Designing an antibody Fv against a U32 family peptidase from Clostridia

Target sequence: MEAILVQVNPKEIDFLNKIIEGYDGLAMVTTADAKEGLVEVHVTPDTREEVIRILEDFPVPVKILRR

Starting Fv, with VH and VL each numbered sequentially: VH: DVQLKQSGPGLVQPSQSLSITCTVSGFSLSDHSVHWVRQSPGKGLEWLGVILLRGIKFYNAAFISRLTISKDNSKSQVFFKMNSLQANDTGIYYCGRDQKNGVIIYWGQGTSVTVSS VL: DIQMTQTTSSLSASLGDRVTISCRASQDADEVVNWYQQKPDGTVKLLIYYADNLASGVPSRFSGSGSGTDYSLTISNLEQEDIATYFCQQNWSFPPTFGGGTKLEIK

Predicted complex (target, then binder):
Amino acid sequence: MEAILVQVNPKEIDFLNKIIEGYDGLAMVTTADAKEGLVEVHVTPDTREEVIRILEDFPVPVKILRR
Amino acid sequence: DVQLKQSGPGLVQPSQSLSITCTVSGFSLSDHSVHWVRQSPGKGLEWLGVILLRGIKFYNAAFISRLTISKDNSKSQVFFKMNSLQANDTGIYYCGRDQKNGVIIYWGQGTSVTVSS
Amino acid sequence: DIQMTQTTSSLSASLGDRVTISCRASQDADEVVNWYQQKPDGTVKLLIYYADNLASGVPSRFSGSGSGTDYSLTISNLEQEDIATYFCQQNWSFPPTFGGGTKLEIK
């Protein structure tokens, strides 16, 4: 399983988690640094492209730091 | 060309429901989120909610008890329903396509809604 | 929630003027502030996104600036077609919120 590293408003980490969890089985989320808003989005090769599309159209700002 | 075309009633009686259909073209609802925004007299624009790629919805807390957003990807349609309208719900209602992370670049023409008191 | 305040609800100016419309966020919006134009016929158009980026097809006489809690939209060389209501919007913190609008009129 590979991780996409993203940065969001720290206050929106829980919102990010809820949105990703709503895509049942697509990805898993772990917080890398809560103060800096750093989050790892764990994907498979099969889900990577769809998850990137979701992050790029996310309803709040998401900075993709490492694909 | 990206287009969002809105339908729905312009005059609504108090306590009735408002239904607006936003028909999209030039993009797929499986690829982009759709937002709803209204303008009421004296209040400016208010964000109402969004329906995401796989149909997950988020609503403004002030409207969550009476607002339902849904869609049919195969018909390229997004549906907006708000219950129990009152006079202060009078305004212009818009659908809009997300460009990147909540930036609404393509807007429908708006649906003018008047709630008679 | 982040509240967006446009203290000037109506502004009058002359053709050719330079006009600045202000918007204040109740807390740091991290430059995630957009500006929209609503024409008298109800048509809405994105002008500026993320504080200072000009949207495609928008005339260069429009510009945005700001950081933290203070943001502004500037229109140079005001033209008749710029008669509209202008709204700021933050999207840093869910839910997105709009300012109350500033109606621009020509003297």
């Amino acid at each position: 399983m590979e991780a996409i590293l993203v940065q969001v408003n720290p206050k929106e980490i829980d919102f990010l988690n809820k949105i990703i969890e709503g895509y049942d089985g697509l990805a898993m989320v772990t917080t890398a640094d809560a103060k800096e808003g750093l989050v790892e989005v764990h994907v498979t090769p099969d889900t990577r492209e769809e998850v990137i599309r979701i992050l790029e159209d996310f309803p709040v700002p998401v900075k993709i730091l490492r694909r | 060309d990206v287009q969002l075309k809105q339908s729905g009633p312009g005059l609504v009686q108090p306590s009735q429901s408002l239904s607006i259909t936003c028909t999209v073209s030039g993009f797929s609802l499986s690829d982009h989120s759709v937002h709803w925004v209204r303008q009421s007299p004296g209040k400016g624009l208010e964000w109402l909610g969004v329906i995401l790629l796989r149909g997950i919805k988020f609503y403004n807390a002030a409207f969550i008890s009476r607002l339902t957003i849904s869609k049919d990807n195969s018909k390229s349609q997004v549906f907006f329903k708000m219950n129990s309208l009152q006079a202060n719900d009078t305004g212009i209602y818009y659908c809009g396509r997300d460009q990147k992370n909540g930036v609404i670049i393509y807007w429908g023409q708006g649906t003018s809604v008047t709630v008679s008191s | 929630d982040i509240q967006m305040t446009q203290t000037t609800s109506s502004l009058s100016a002359s053709l050719g003027d330079r006009v600045t419309i202000s918007c204040r966020a109740s807390q740091d919006a991290d430059e995630v502030v957009n500006w929209y134009q609503q024409k008298p016929d109800g048509t809405v158009k994105l002008l500026i996104y993320y504080a200072d980026n000009l949207a495609s097809g928008v005339p260069s006489r429009f510009s945005g600036s700001g950081s933290g809690t203070d943001y502004s939209l500037t229109i140079s060389n005001l033209e008749q077609e710029d008669i509209a209501t202008y709204f700021c919007q933050q999207n840093w913190s869910f839910p997105p919120t709009f300012g109350g609008g500033t109606k621009l009129e020509i003297k």

All structures and changes in binding described here are computed predictions, not measurements.

1. What do VH I56L and VL N91S do to the starting design? Prediction: binding is about unchanged. VH Leu56 keeps isoleucine's contacts with target Gly22 and Tyr23 and adds Ile19. The shorter VL Ser91 loses the hydrogen bond to the backbone of target Pro59, and VH Asn101 loses some of its own. Gains and losses may cancel; the starting sequence remains the working design.

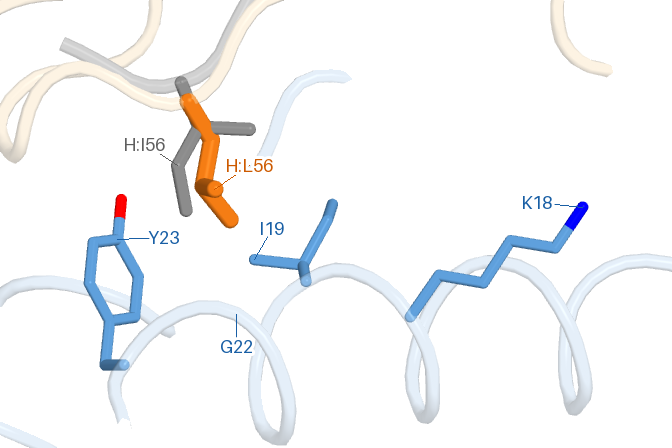
VH I56L beside target Ile19, Gly22 and Tyr23, with the old side chain gray, the new one orange and target residues blue. Here and below, any dashes link polar atoms that lie close in one sampled model; only those that persist from model to model count as bonds in the text.

2. What if VH I56L comes with VL N91K and F94N? Prediction: affinity holds level, and the mutations are set aside. VH Leu56 meets only the residues isoleucine did. VL Lys91 gives up the bond to target Pro59. VL Asn94 loses contact with target Val60 but still touches Phe15 and keeps its backbone hydrogen bond to Glu12, which needs no particular side chain.

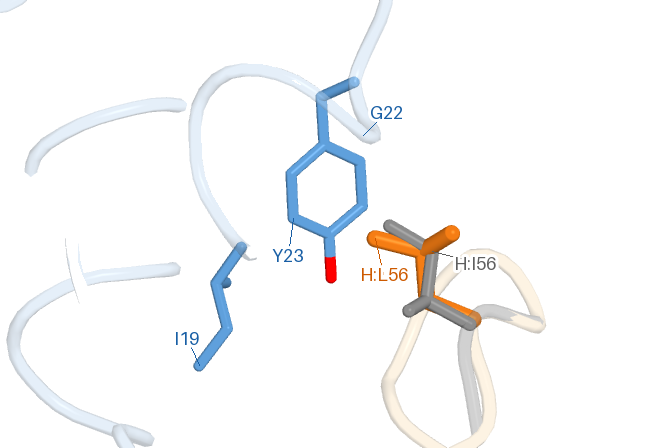
VH I56L with target Ile19, Gly22 and Tyr23.

3. How do VH D31S and N101Q fare with VL Y50N and S93R? Prediction: affinity falls sharply, and the working design stands. The complex cannot be modelled reliably, so the new contacts are unknown. The mutations remove VH Asp31's salt bridge to target Arg53 and replace side chains that bonded to Glu12 (VL Ser93) and the backbone around Phe58 (VH Asn101). None can be blamed individually.

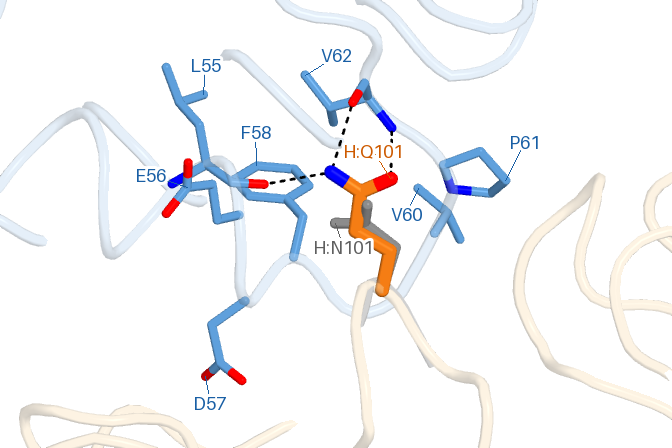
VH N101Q with the target stretch from Leu55 to Val62.

4. What about tyrosines at VH D31Y and VL Q27Y? Prediction: the effect is neutral, and neither is kept. VH Tyr31 lies against target Arg53 instead of forming a salt bridge, and VH Ser30 loses its backbone bond to that arginine. Contact with the ring may compensate. VL Tyr27 finds no lasting partner where glutamine only grazed target Lys11.

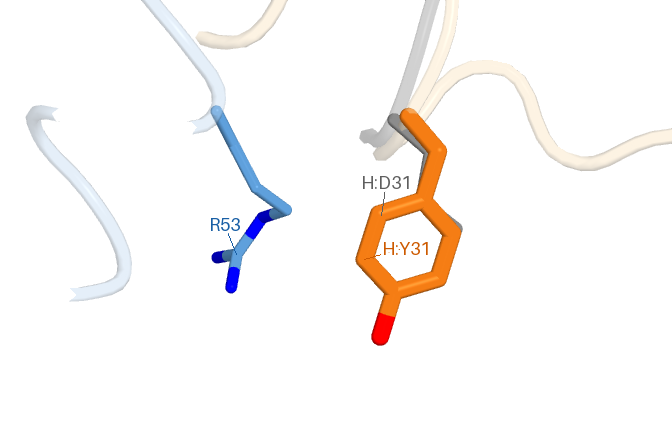
VH D31Y next to target Arg53.

5. What follows from VL Y50I and W92F? Prediction: the variant scores below the working design and is dropped. Its placement on the target is uncertain. VL Tyr50 only brushed target Pro61, whereas VL Trp92 rested against Asn9 and bonded to it through the backbone. The smaller ring at 92 is a plausible cause, though it is not tested alone.

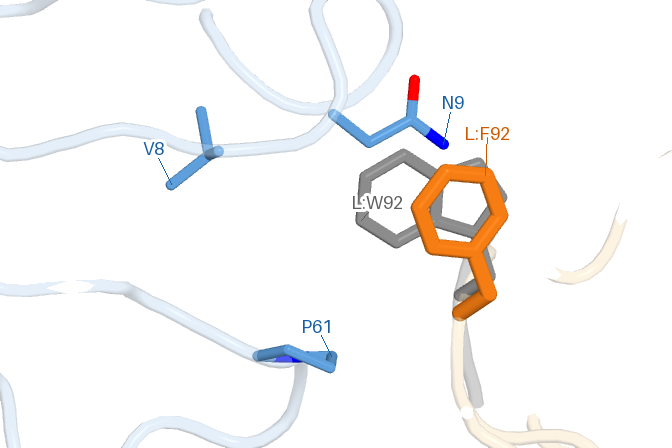
VL W92F with target Val8, Asn9 and Pro61.

6. How does the Fv respond to VH S30G, L53T and F58Y plus VL N91D? Prediction: binding weakens greatly, so all are discarded. No dependable structure emerges. VH Leu53 touched target Ile54, and VH Phe58 touched Phe15 and Ile19. Hydroxyl groups may suit these greasy surfaces poorly, as may a negative charge at VL 91 near the carbonyl of target Pro59.

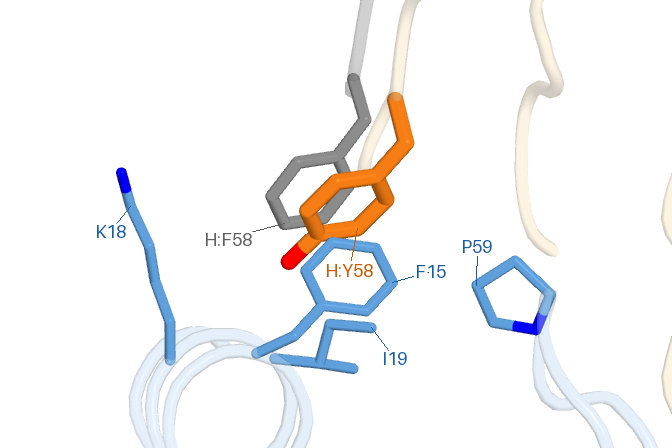
VH F58Y with target Phe15, Lys18, Ile19 and Pro59.

7. What happens when VH I56L is paired with VL S93T? Prediction: affinity rises, and this becomes the working design. VH Leu56 adds target Ile19 to its contacts, while VL Thr93 hydrogen-bonds to target Asn9 in place of Glu12. The earlier combinations containing I56L were neutral, so threonine or the pairing may matter, but neither mutation is isolated.

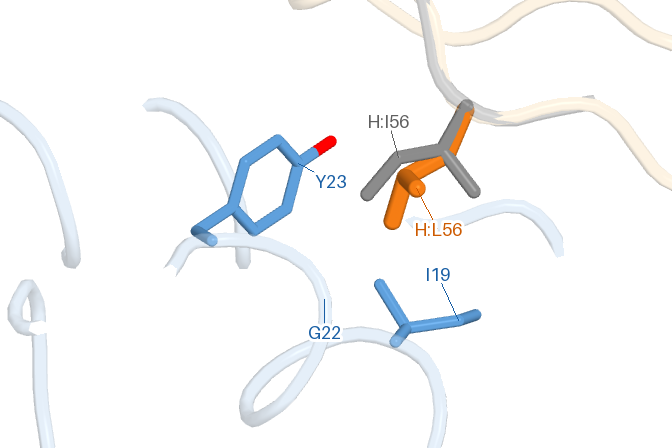
VH I56L against target Ile19, Gly22 and Tyr23.

8. What does VH L52M do alone? Prediction: it strengthens binding and is carried forward. Methionine touches target Ile19 and Pro59, just as leucine did. Elsewhere, VH Leu53 gains a backbone hydrogen bond to target Tyr23, and VH Asn101 bonds to the Glu56 backbone, although VL Phe94 leaves Val60. The flexible, unbranched side chain may let the loops settle more closely.

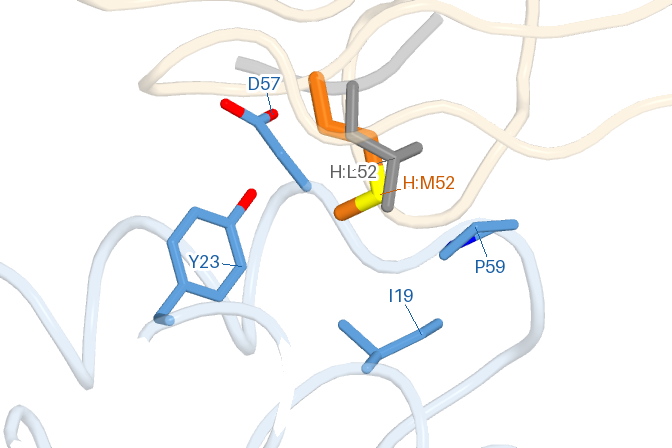
VH L52M with target Ile19, Tyr23, Asp57 and Pro59.

9. What is the effect of VH S33T and R54H with VL Q27I and Y50F? Prediction: it is negative, and the working design stays. VH Thr33 gains hydrogen bonds to target Asp57, but VH His54 offers Glu50 a hydrogen bond where arginine made a salt bridge. VL Ile27 cannot hydrogen-bond to target Lys11 as glutamine now does, and VL Phe50 makes no consistent contact. The polar losses may outweigh the gain.

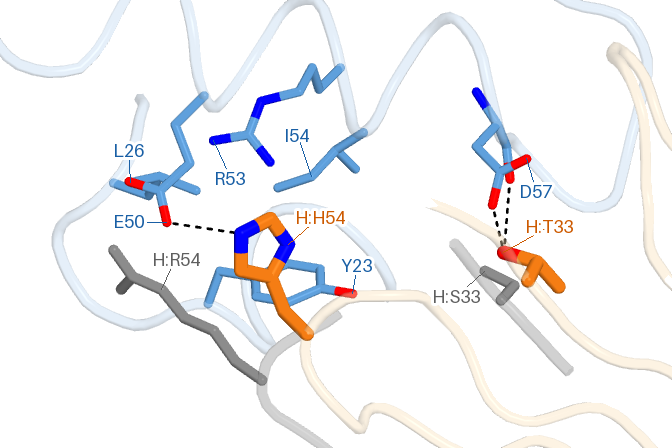
VH R54H and S33T with target Tyr23, Glu50, Ile54 and Asp57.

10. What if VH R54D is the only mutation? Prediction: affinity falls, so arginine is retained. VH Asp54 still touches target Tyr23 but loses Leu26, and it puts a negative charge near Glu50, arginine's salt-bridge partner. This single substitution suggests that the site favors a long, positive side chain.

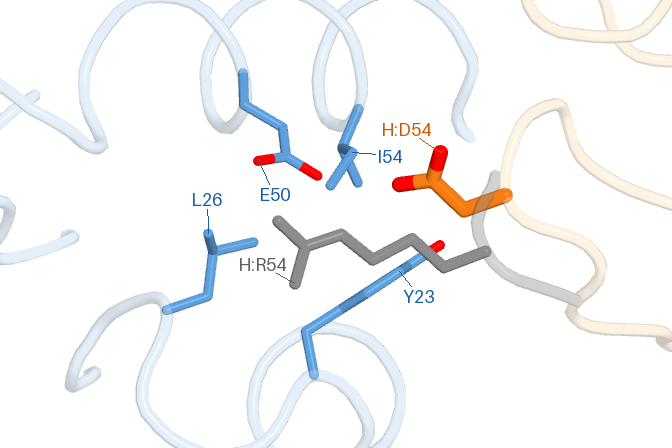
VH R54D with target Tyr23, Leu26, Glu50 and Ile54.

11. How do VH L53I, F58L and Q99R perform? Prediction: together they score above the working design and replace it. VH Ile53 stays against target Arg53, leaves Ile54 and moves its backbone bond from Tyr23 to Asp57. VH Leu58 keeps target Phe15 and trades Ile19 for Pro59, while VH Met52 shifts onto Asp57 and Phe58. VH Arg99, like glutamine, has no stable target contact. Hydrophobic repacking may explain the gain, but credit belongs to the set.

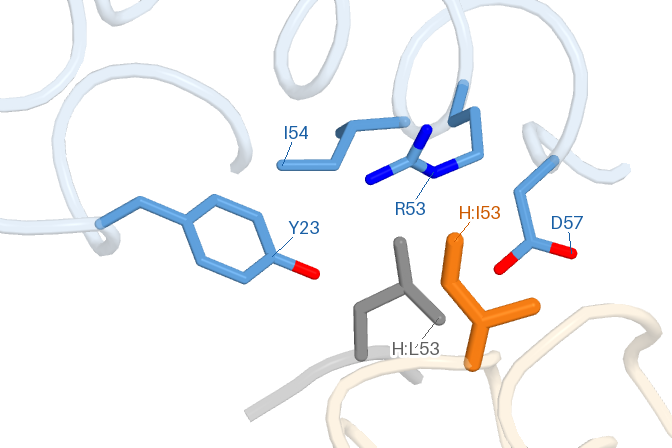
VH L53I with target Tyr23, Arg53, Ile54 and Asp57.

12. What comes of VH R54S with the reversion VH L58F? Prediction: binding weakens markedly, and neither is adopted. VH Ser54 hydrogen-bonds to target Tyr23 but loses Ile54 and the Glu50 salt bridge. VH Phe58 returns to target Ile19, which VH Leu56 no longer touches. The result fits the earlier replacements of VH Arg54, though the reversion may contribute.

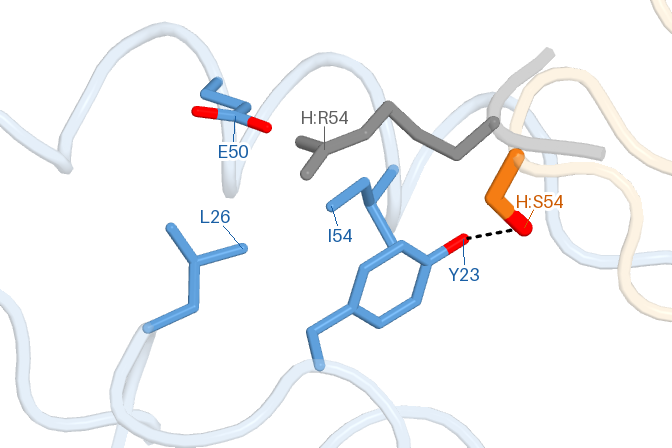
VH R54S with target Tyr23, Leu26, Glu50 and Ile54.

13. And VH I53S, L58F and D98Y with VL F94V? Prediction: the variant scores far below the working design, which is kept. VH Ser53 trades contacts with target Arg53 and Asp57 for a hydrogen bond to Tyr23. VH Phe58 and VL Val94 both keep target Phe15 but leave Pro59. VH Tyr98 reaches that proline and removes a like charge near Asp57, yet this apparently cannot offset the other changes.

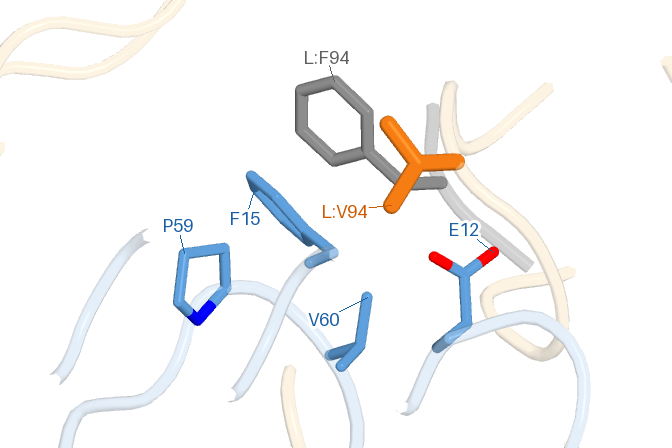
VL F94V with target Glu12, Phe15, Pro59 and Val60.

14. Where do VH M52I and K100D with VL T93Y lead? Prediction: affinity drops steeply, and the set is rejected. The model gives no trustworthy arrangement to inspect. VH Lys100 formed a salt bridge with target Glu56, which aspartate would probably repel, and branched isoleucine may fit poorly where VH Met52 met Asp57 and Phe58. VL Thr93 had only faint contacts to lose by this stage.

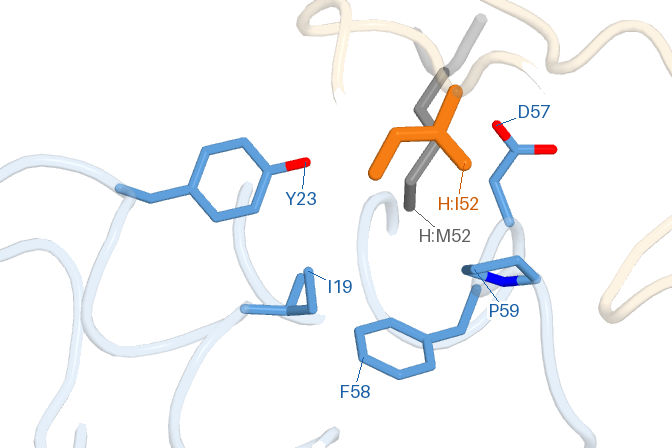
VH M52I with target Ile19, Asp57, Phe58 and Pro59.

15. What do VH D98L and N101G do alongside VL N91T and T93F? Prediction: the effect is positive, and all enter the working design. VH Leu98 removes the negative charge near target Asp57, and VL Phe93 lies against Lys11. VH Gly101 and VL Thr91 surrender the asparagines' hydrogen bonds to the target backbone, but VH Gly102 gains a backbone bond to Pro59. Less repulsion and a closer approach by the VH loop could explain the result; the contributions are not separated.

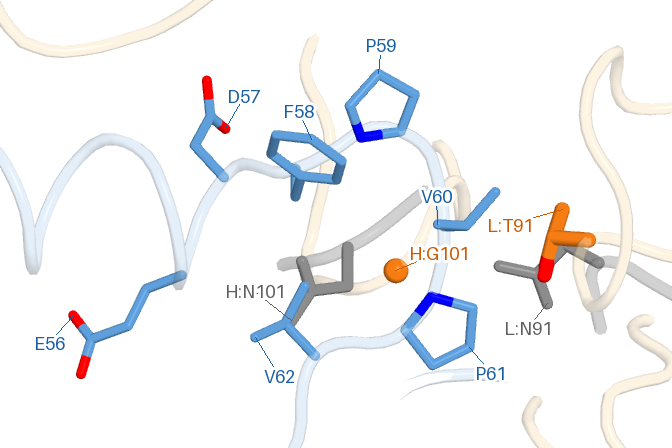
VH N101G and VL N91T along the target stretch from Glu56 to Val62.

16. What about VH K100G and VL F93Y? Prediction: binding is essentially the same, so the working design is unchanged. VH Lys100 now only skims target Glu56, so glycine sacrifices little. VL Tyr93 meets target Lys11 as phenylalanine did, suggesting that either ring serves.

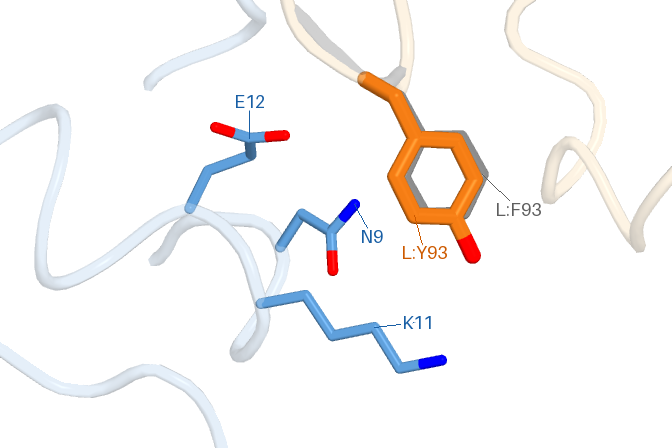
VL F93Y with target Asn9, Lys11 and Glu12.

The best design overall comes from trial 15. It carries VH L52M, L53I, I56L, F58L, D98L, Q99R and N101G with VL N91T and T93F (serine at the start). Its interface is modelled with confidence, and its predicted binding is far stronger than the starting design's.

Final sequence: VH: DVQLKQSGPGLVQPSQSLSITCTVSGFSLSDHSVHWVRQSPGKGLEWLGVIMIRGLKLYNAAFISRLTISKDNSKSQVFFKMNSLQANDTGIYYCGRLRKGGVIIYWGQGTSVTVSS VL: DIQMTQTTSSLSASLGDRVTISCRASQDADEVVNWYQQKPDGTVKLLIYYADNLASGVPSRFSGSGSGTDYSLTISNLEQEDIATYFCQQTWFFPPTFGGGTKLEIK

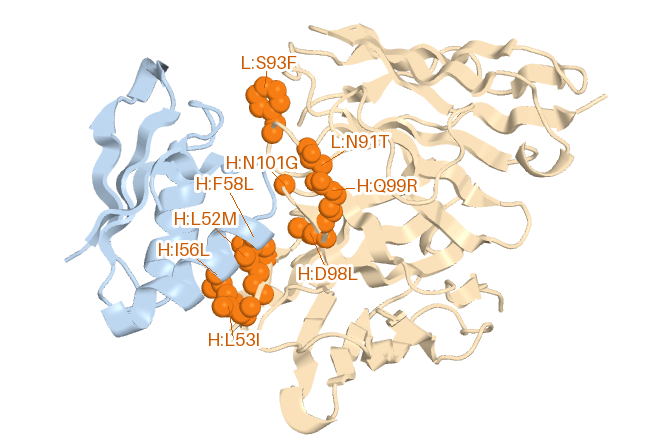
The final complex, with the target pale blue, the binder pale orange and side chains that differ from the start as orange spheres.

What does this target want from a binder? The predictions favor hydrophobic side chains over target Phe15, Ile19, Tyr23, Ile54 and Pro59, supplied by VH Met52, Ile53, Leu56 and Leu58 and VL Phe94. They favor arginine at VH 54, opposite target Glu50. These two preferences are best supported at VH 52 and 54, the positions changed alone. VH Asp31 pairs with target Arg53, although tyrosine appears tolerated.

Along target Phe58 and Pro59, the favored design uses glycines at VH 101 and 102, the latter bonding backbone to backbone, with an uncharged VH 98 near Asp57. Aromatic residues at VL 92 to 94 meet target Asn9, Lys11 and Pro61 and make backbone bonds to Asn9 and Glu12.

The predictions argue against negative charge facing target Glu50 and, less certainly, Glu56 or Asp57. On evidence from combined mutations only, they also disfavor small polar residues at VH 53, a return to phenylalanine at VH 58 and shrinking VL Trp92.